# Minibinder variants against a polymerase beta nucleotidyltransferase domain

The target was a polymerase beta nucleotidyltransferase domain-containing protein from the PVC group.

Target sequence: MGISKKYLAENFVPVHFDPERLAAVLKEQLPVVDFCFLMGSAADGIVNAYSDLDLAFYLMGKSSYSFYTQAMEAVRSVVPDVRCDIGILNSAEPIYRFEALKGRLLFARDQERYVTFFSKTCREYESQMFDYERQLKYRRACLATG

Starting minibinder: MPEELEKLLKEAREKSGGNFEESIKLFIKAIKKLRKKKGRSGRLSEEEIDKILKIFLKVKLDSSQGNNADLIKQYRKMRRALEKVLRKE

Predicted complex (target, then binder):
Amino acid sequence: MGISKKYLAENFVPVHFDPERLAAVLKEQLPVVDFCFLMGSAADGIVNAYSDLDLAFYLMGKSSYSFYTQAMEAVRSVVPDVRCDIGILNSAEPIYRFEALKGRLLFARDQERYVTFFSKTCREYESQMFDYERQLKYRRACLATG
Amino acid sequence: MPEELEKLLKEAREKSGGNFEESIKLFIKAIKKLRKKKGRSGRLSEEEIDKILKIFLKVKLDSSQGNNADLIKQYRKMRRALEKVLRKE
């Protein structure tokens, strides 16, 4: 109670939103979306007004040229005055898909399709990035030892 | 067959009291018993492991809300356990 609204106003006004309300609006207004995620800190329903709201979408069919506009408009109806960064998962590289997977699932129209995506993404990420992760650990160990 | 695996997974979770490492051990033990009862032995195929992991995900999604970070870790642990233990038979 004592640090609520005044503190937030003084330290960059964060925008609060309800992720479940956002999910409902996106599901209703964007029928082409099979499932989607909030990425990063926005997963908790708080976003800095000067930061992007990061969303990743998996589409069931061909998107129109206006998909980005339609998605941004739907987001704005729930989270006004915040830029959104929209990504498409269908042809994305495993690293990006995996980062989205670590986020918050807003909705999924079909559980079987979603778990198939989950399993495939984890497999491809692990198999393709295993040596990369090992090399990163090796480089950090070398830097720490000097 | 999916229903049997789902039942075994839920039973393992209950018997382990929510301890994930213990639940994996119990689940693998139950899978071995089920396969032996059906006259099967030897290594799981990649397809069989994938089917088991999809059922695992479905059960966990029913009990988890909005955060996949822990689920990804649990998925990888379960996959490694399935590949390691059942591969050696």
């Amino acid at each position: 109670m004592g640090i609520s609204k005044k503190y937030l106003a003084e330290n960059f006004v964060p925008v609060h939103f309800d992720p479940e309300r956002l999910a409902a609006v996106l599901k209703e207004q964007l029928p082409v979306v099979d499932f989607c995620f909030l990425m990063g800190s926005a997963a908790d329903g708080i976003v800095n007004a000067y930061s992007d709201l990061d969303l990743a979408f998996y589409l069931m069919g061909k998107s129109s040229y206006s998909f980005y506009t339609q998605a941004m408009e739907a987001v704005r109806s729930v989270v006004p005055d915040v830029r959104c960064d929209i990504g498409i998962l269908n042809s994305a590289e495993p690293i990006y898909r995996f980062e989205a997977l670590k986020g918050r699932l807003l909705f999924a129209r079909d559980q079987e399709r979603y778990v198939t995506f989950f399993s495939k993404t984890c497999r491809e990420y692990e198999s393709q990035m295993f040596d990369y992760e090992r090399q990163l650990k090796y480089r950090r160990a070398c830097l720490a030892t000097g | 067959m999916p229903e049997e695996l789902e039942k075994l997974l839920k039973e393992a979770r209950e018997k382990s009291g929510g301890n994930f490492e213990e639940s994996i051990k119990l689940f693998i033990k139950a899978i071995k018993k089920l396969r032996k009862k059906k006259g099967r032995s030897g290594r799981l195929s990649e397809e069989e492991i994938d089917k088991i992991l999809k059922i695992f995900l479905k059960v966990k999604l029913d009990s988890s809300q909005g955060n996949n970070a822990d689920l990804i870790k649990q998925y990888r642990k379960m996959r490694r356990a399935l590949e390691k233990v059942l591969r050696k038979e």

All structures, and all verdicts on whether a mutation helped, hurt or preserved binding, were computed rather than measured.

## The surface around target Phe118 and Ser119

When L57F was introduced into the starting design, predicted binding was greatly weakened. Leu57, on the binder's third helix, had rested against target Val115 and Phe118. With phenylalanine there, no reliable pose emerged, so its contacts could not be read, though a rigid ring may be too bulky for this site. The starting design remained the parent.

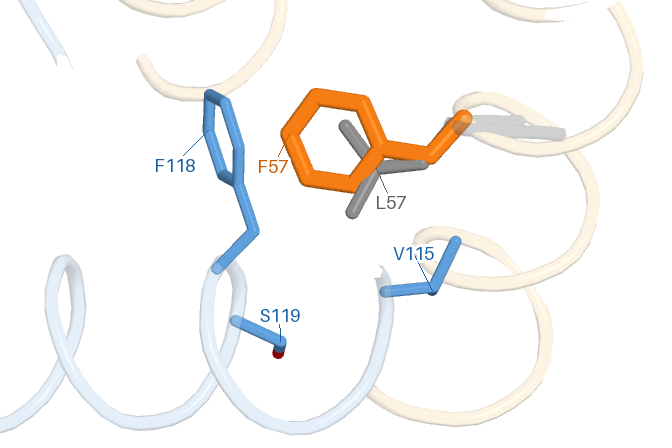
L57F near target Val115, Phe118 and Ser119, with the old side chain gray, the new one orange and target residues blue. In every panel, a dashed line is a polar contact in that particular model; the text goes by what most predictions agree on, which may be fewer bonds.

With Y75H in place, the binder was expected to bind better. Tyr75, on its fourth helix, had touched target Phe118, Ser119 and Cys122 and hydrogen-bonded to Ser119. Histidine gave up Phe118 but kept the rest, while binder Leu57 gained contact with Ser119 and binder Ile72 with Cys122. The smaller polar ring may have let its neighbors settle closer. This variant became the parent.

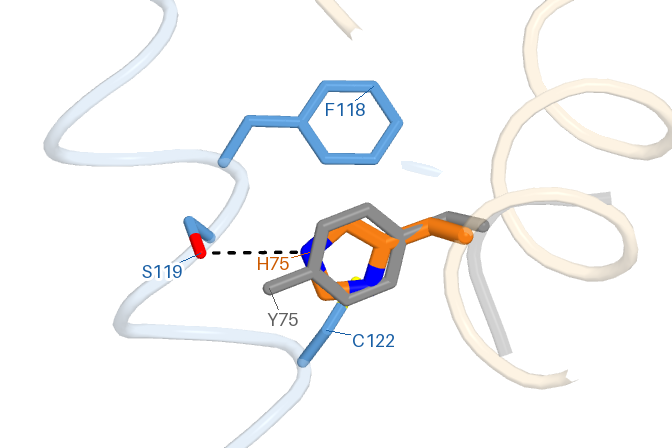
Y75H beside target Phe118, Ser119 and Cys122.

## The patch around target Phe98, Leu101 and Phe118

The N68L+I72T variant fell far short of the parent in predicted binding. Binder Asn68 had hydrogen-bonded to target Tyr114 and the Leu101 backbone, whereas leucine only touched target Leu105. Binder Ile72 had nestled among target Phe98, Leu101, Lys102, Phe118 and Cys122. Threonine lost Cys122 and brought a hydroxyl into largely nonpolar surroundings, and binder His75 lost its bond to Ser119. Either mutation could have been responsible, and neither was kept.

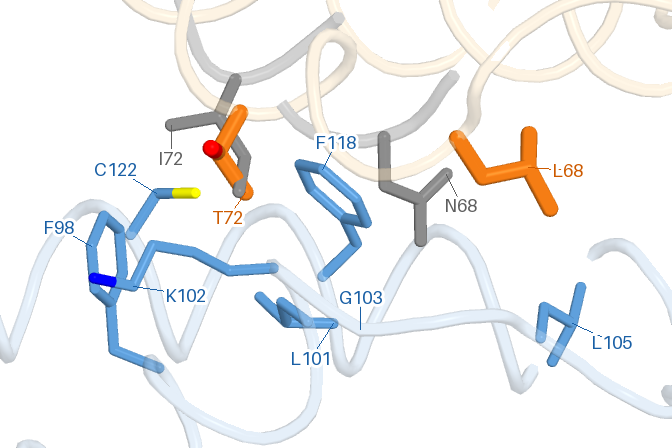
N68L+I72T with target Phe98, Leu101, Lys102, Leu105, Phe118 and Cys122.

Introducing N68H+I72V also weakened predicted binding sharply. His68 kept a hydrogen bond to target Tyr114 and touched Leu105, but lost the bond to the Leu101 backbone. Val72 did not reach target Cys122, and binder His75 again let go of Ser119. Valine is nonpolar, so an unwelcome hydroxyl could not explain both results. The pair was discarded.

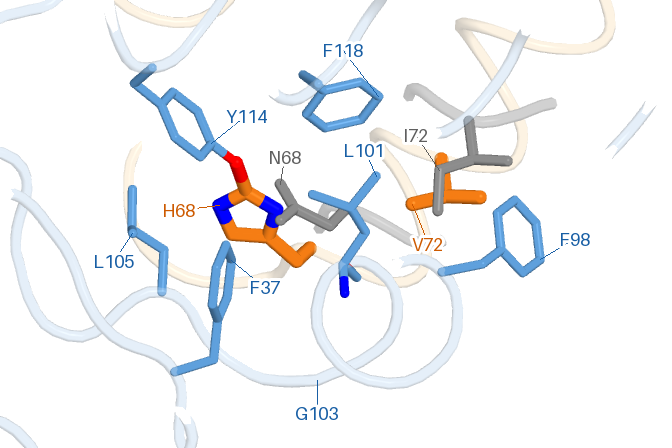
N68H+I72V with target Phe98, Leu101, Leu105, Tyr114 and Phe118.

With L71Q, the binder was predicted to bind less well, and leucine stayed. Both side chains at this fourth-helix position touched target Phe118, so the contacts alone did not explain the decline. A polar amide is probably a poorer partner for an aromatic ring than leucine's hydrocarbon.

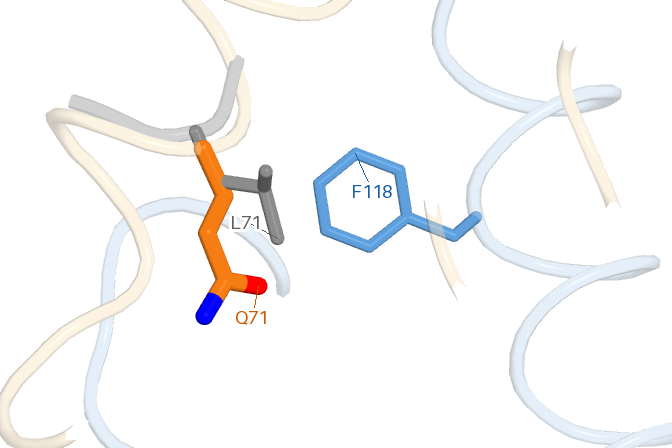
L71Q beside target Phe118.

The N68M+I72A variant underperformed the parent in modelled binding and was set aside. Met68 traded asparagine's hydrogen bonds for contact with target Lys102, and Ala72 retained only target Phe98 and Phe118. Despite this thinner packing, the loss was milder than in the threonine and valine variants, so size at position 72 could not by itself account for the results.

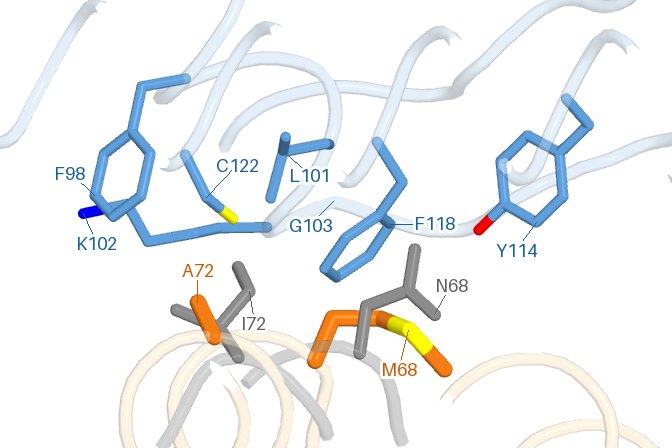
N68M+I72A with target Phe98, Leu101, Lys102, Tyr114, Phe118 and Cys122.

## The stretch from target Val115 to Ser127

When D50A+K54V was introduced into the binder's third helix, predicted binding improved. Asp50 had formed a salt bridge with target Arg123, and Ala50 simply lay against that residue. Lys54 had leaned on target Val115 and Thr116, whereas Val54 only grazed the surface. Meanwhile, binder Leu53 gained contact with Arg123, and binder Arg79 hydrogen-bonded to its backbone.

Exposed salt bridges often contribute little because water competes for both charges, and compact nonpolar side chains may have allowed a better fit. Neither mutation was tested alone, and both joined Y75H in the new parent.

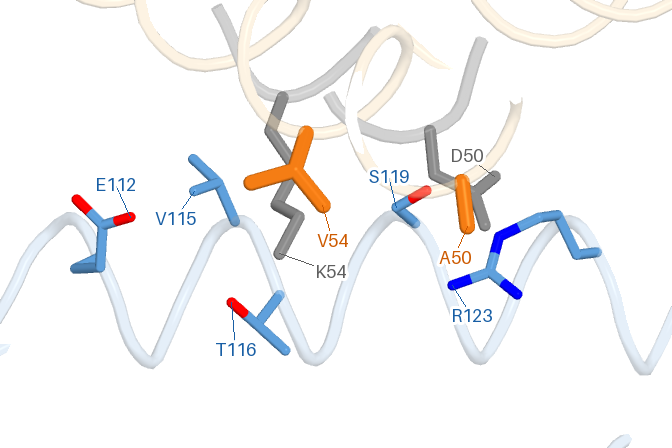
D50A+K54V with target Glu112, Val115, Thr116, Ser119 and Arg123.

With L53A+V54Y, the binder was expected to bind far worse. Ala53 lost leucine's contact with target Arg123, while Tyr54 reached target Tyr114, Val115 and Phe118. The pose shifted, and binder Leu57 lost its hold on Val115, Phe118 and Ser119. The large ring may have displaced Leu57, although the shortened residue 53 could also have contributed. The parent was retained.

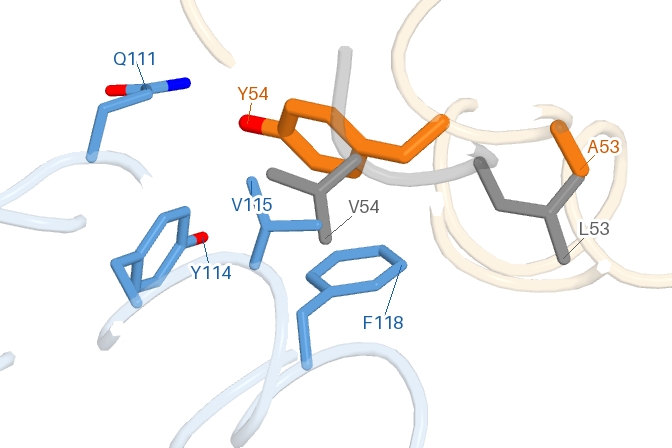
L53A+V54Y with target Gln111, Tyr114, Val115 and Phe118, showing the old binder laid onto the new pose.

The R79D+A81L variant bound less well than the parent in the prediction and was dropped. Arg79, on the fourth helix, had contacted target Arg123, hydrogen-bonded to its backbone and to Ser127, and formed a salt bridge with Glu126. Asp79 replaced this network with a salt bridge to Arg123, and binder Ile72 lost contact with Cys122. Neither alanine nor leucine at position 81 touched the target steadily.

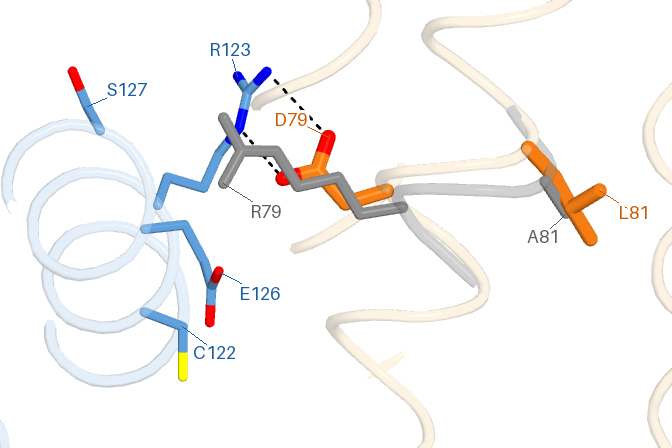
R79D+A81L with target Cys122, Arg123, Glu126 and Ser127.

Introducing E21D+R79D left predicted binding essentially unchanged, so the parent stood. Residue 21, on the second helix, had no steady target contact in either form. Asp79 again paired with target Arg123, and as in the previous variant, binder Glu46 and Arg76 formed salt bridges with Arg123 and Glu126, respectively. Such rearrangement may compensate for losing Arg79. The previous decline therefore pointed toward A81L or its combination with R79D.

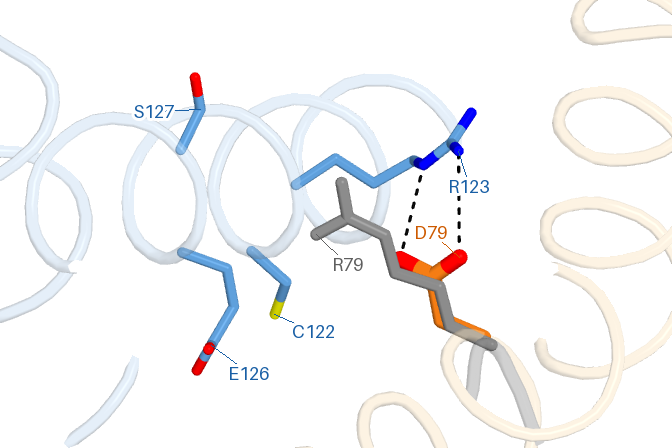
R79D with target Cys122, Arg123, Glu126 and Ser127.

## The third helix and the surrounding scaffold

With L57F placed in the current parent, the binder was predicted to bind far worse, and leucine was kept. This time the contacts could be read: Phe57 still met target Val115 and Phe118 but lost Ser119. Large losses in two backgrounds suggested that this site needs leucine's shape as well as its hydrophobicity.

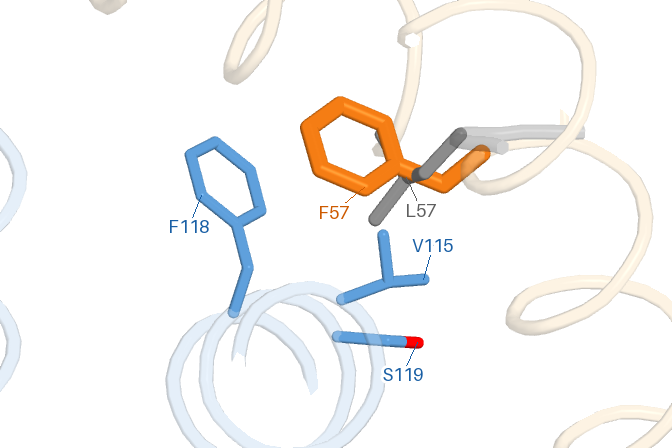
L57F beside target Val115, Phe118 and Ser119.

The I52V variant matched the parent in computed binding and was not adopted. Although it lay on the third helix, neither side chain steadily contacted the target, so removing a methyl group presumably mattered little.

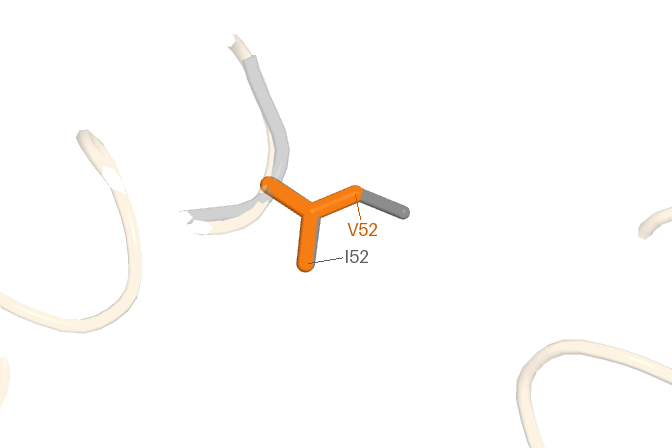
I52V, with no target residue close enough to be drawn.

When E21D was introduced alone, predicted binding stayed about the same, and the parent was unchanged. The shorter side chain kept its charge and remained off the interface. This made it unlikely that E21D had masked a penalty from R79D earlier.

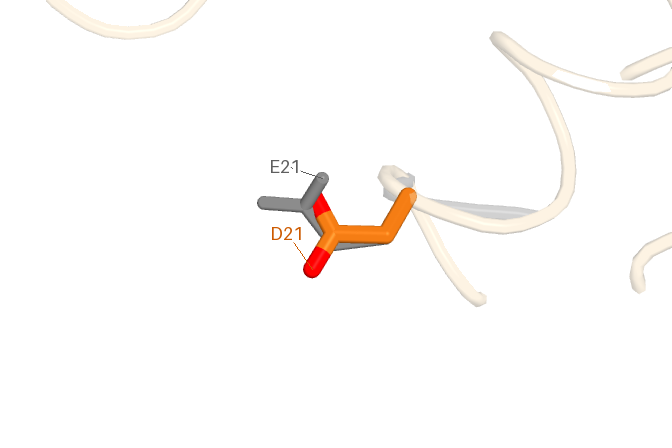
E21D, with no target residue near enough to show.

## The rim of the interface

With K10R+N68P, the binder was expected to bind about as well as the parent, and the pair was not carried forward. Residue 10, on the first helix, had no steady target contact either way. Pro68 touched target Lys102 but lost asparagine's contact with Phe118 and its hydrogen bonds to Leu101 and Tyr114.

Those bonds thus appeared dispensable, at least in this parent. That cast suspicion on the Ile72 mutations in the earlier pairs, although leucine, histidine or methionine at position 68 might have carried costs of their own.

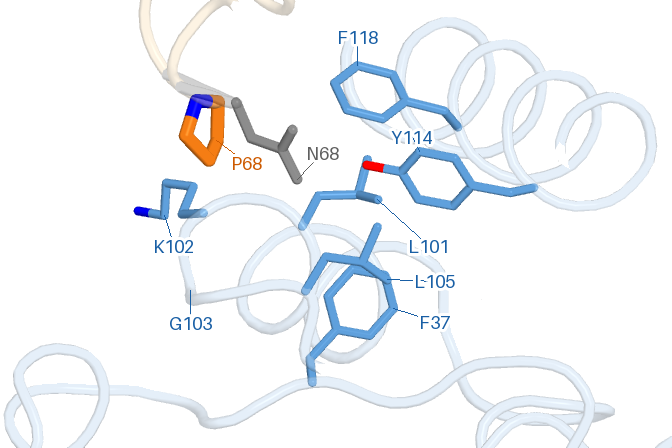
N68P with target Leu101, Lys102, Tyr114 and Phe118.

The D62K variant paralleled the parent in predicted binding and was not retained. Asp62, on the third helix, had hydrogen-bonded to target Gln111, which lysine only brushed. Tolerance of both the lost bond and the reversed charge suggested that this contact contributed little.

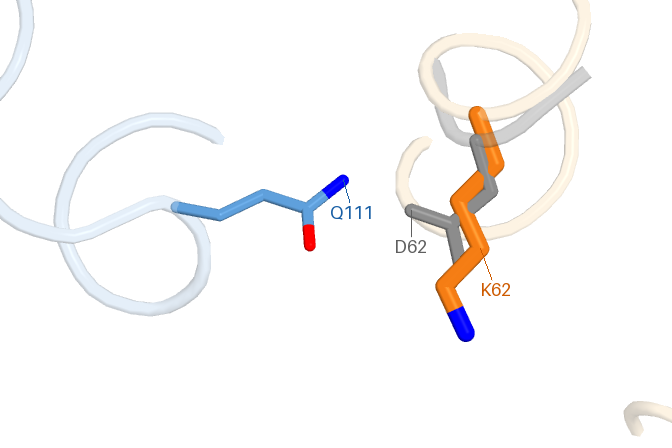
D62K beside target Gln111.

Introducing A50V made essentially no difference to predicted binding, and alanine stayed. Both residues rested against target Arg123, so the extra methyl groups apparently fitted without adding anything useful.

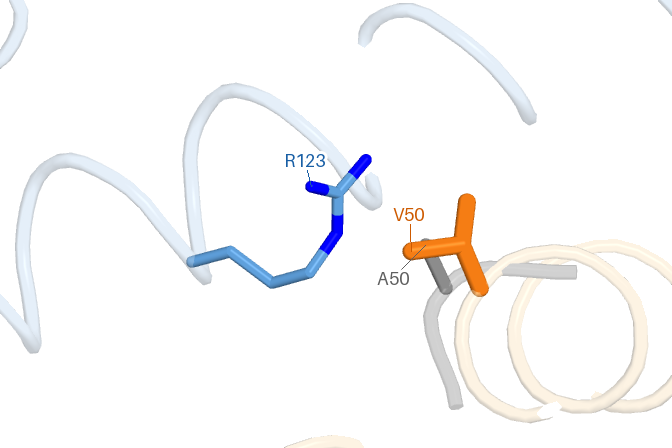
A50V beside target Arg123.

## What the target asks of a binder

The best design carried D50A+K54V+Y75H. Its interface was modelled with confidence, and its predicted binding was far better than that of the starting design.

Final sequence: MPEELEKLLKEAREKSGGNFEESIKLFIKAIKKLRKKKGRSGRLSEEEIAKILVIFLKVKLDSSQGNNADLIKQHRKMRRALEKVLRKE

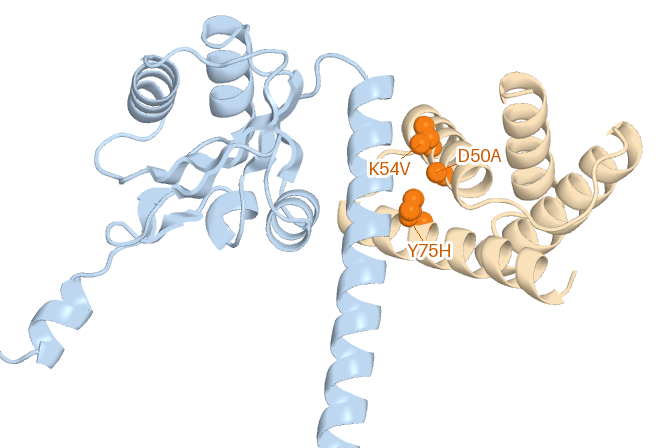
The whole final complex, with the target pale blue, the binder pale orange and side chains that differ from the start as orange spheres.

The predictions favored a nonpolar center built around target Phe118. Binder position 57 preferred leucine to phenylalanine against Val115, Phe118 and Ser119, and position 71 preferred leucine to glutamine. Isoleucine at 72, spanning the target surface from Phe98 to Cys122, looked worth preserving, though it was never mutated alone. At 75, histidine was favored over tyrosine as a compact hydrogen-bonding partner for target Ser119.

Toward target Arg123 and Val115, the predictions favored small nonpolar side chains as a pair: alanine or valine at binder position 50 and valine at 54, with Leu53 retained. The polar contacts of binder Asp62, Asn68 and Arg79 appeared more negotiable, and conservative mutations away from the interface offered no gain.

The changes to avoid, by these predictions, were phenylalanine at 57, a polar amide at 71, replacing Asn68 and Ile72 together, tyrosine at 54 combined with a shortened residue 53, and leucine at 81 combined with Asp79.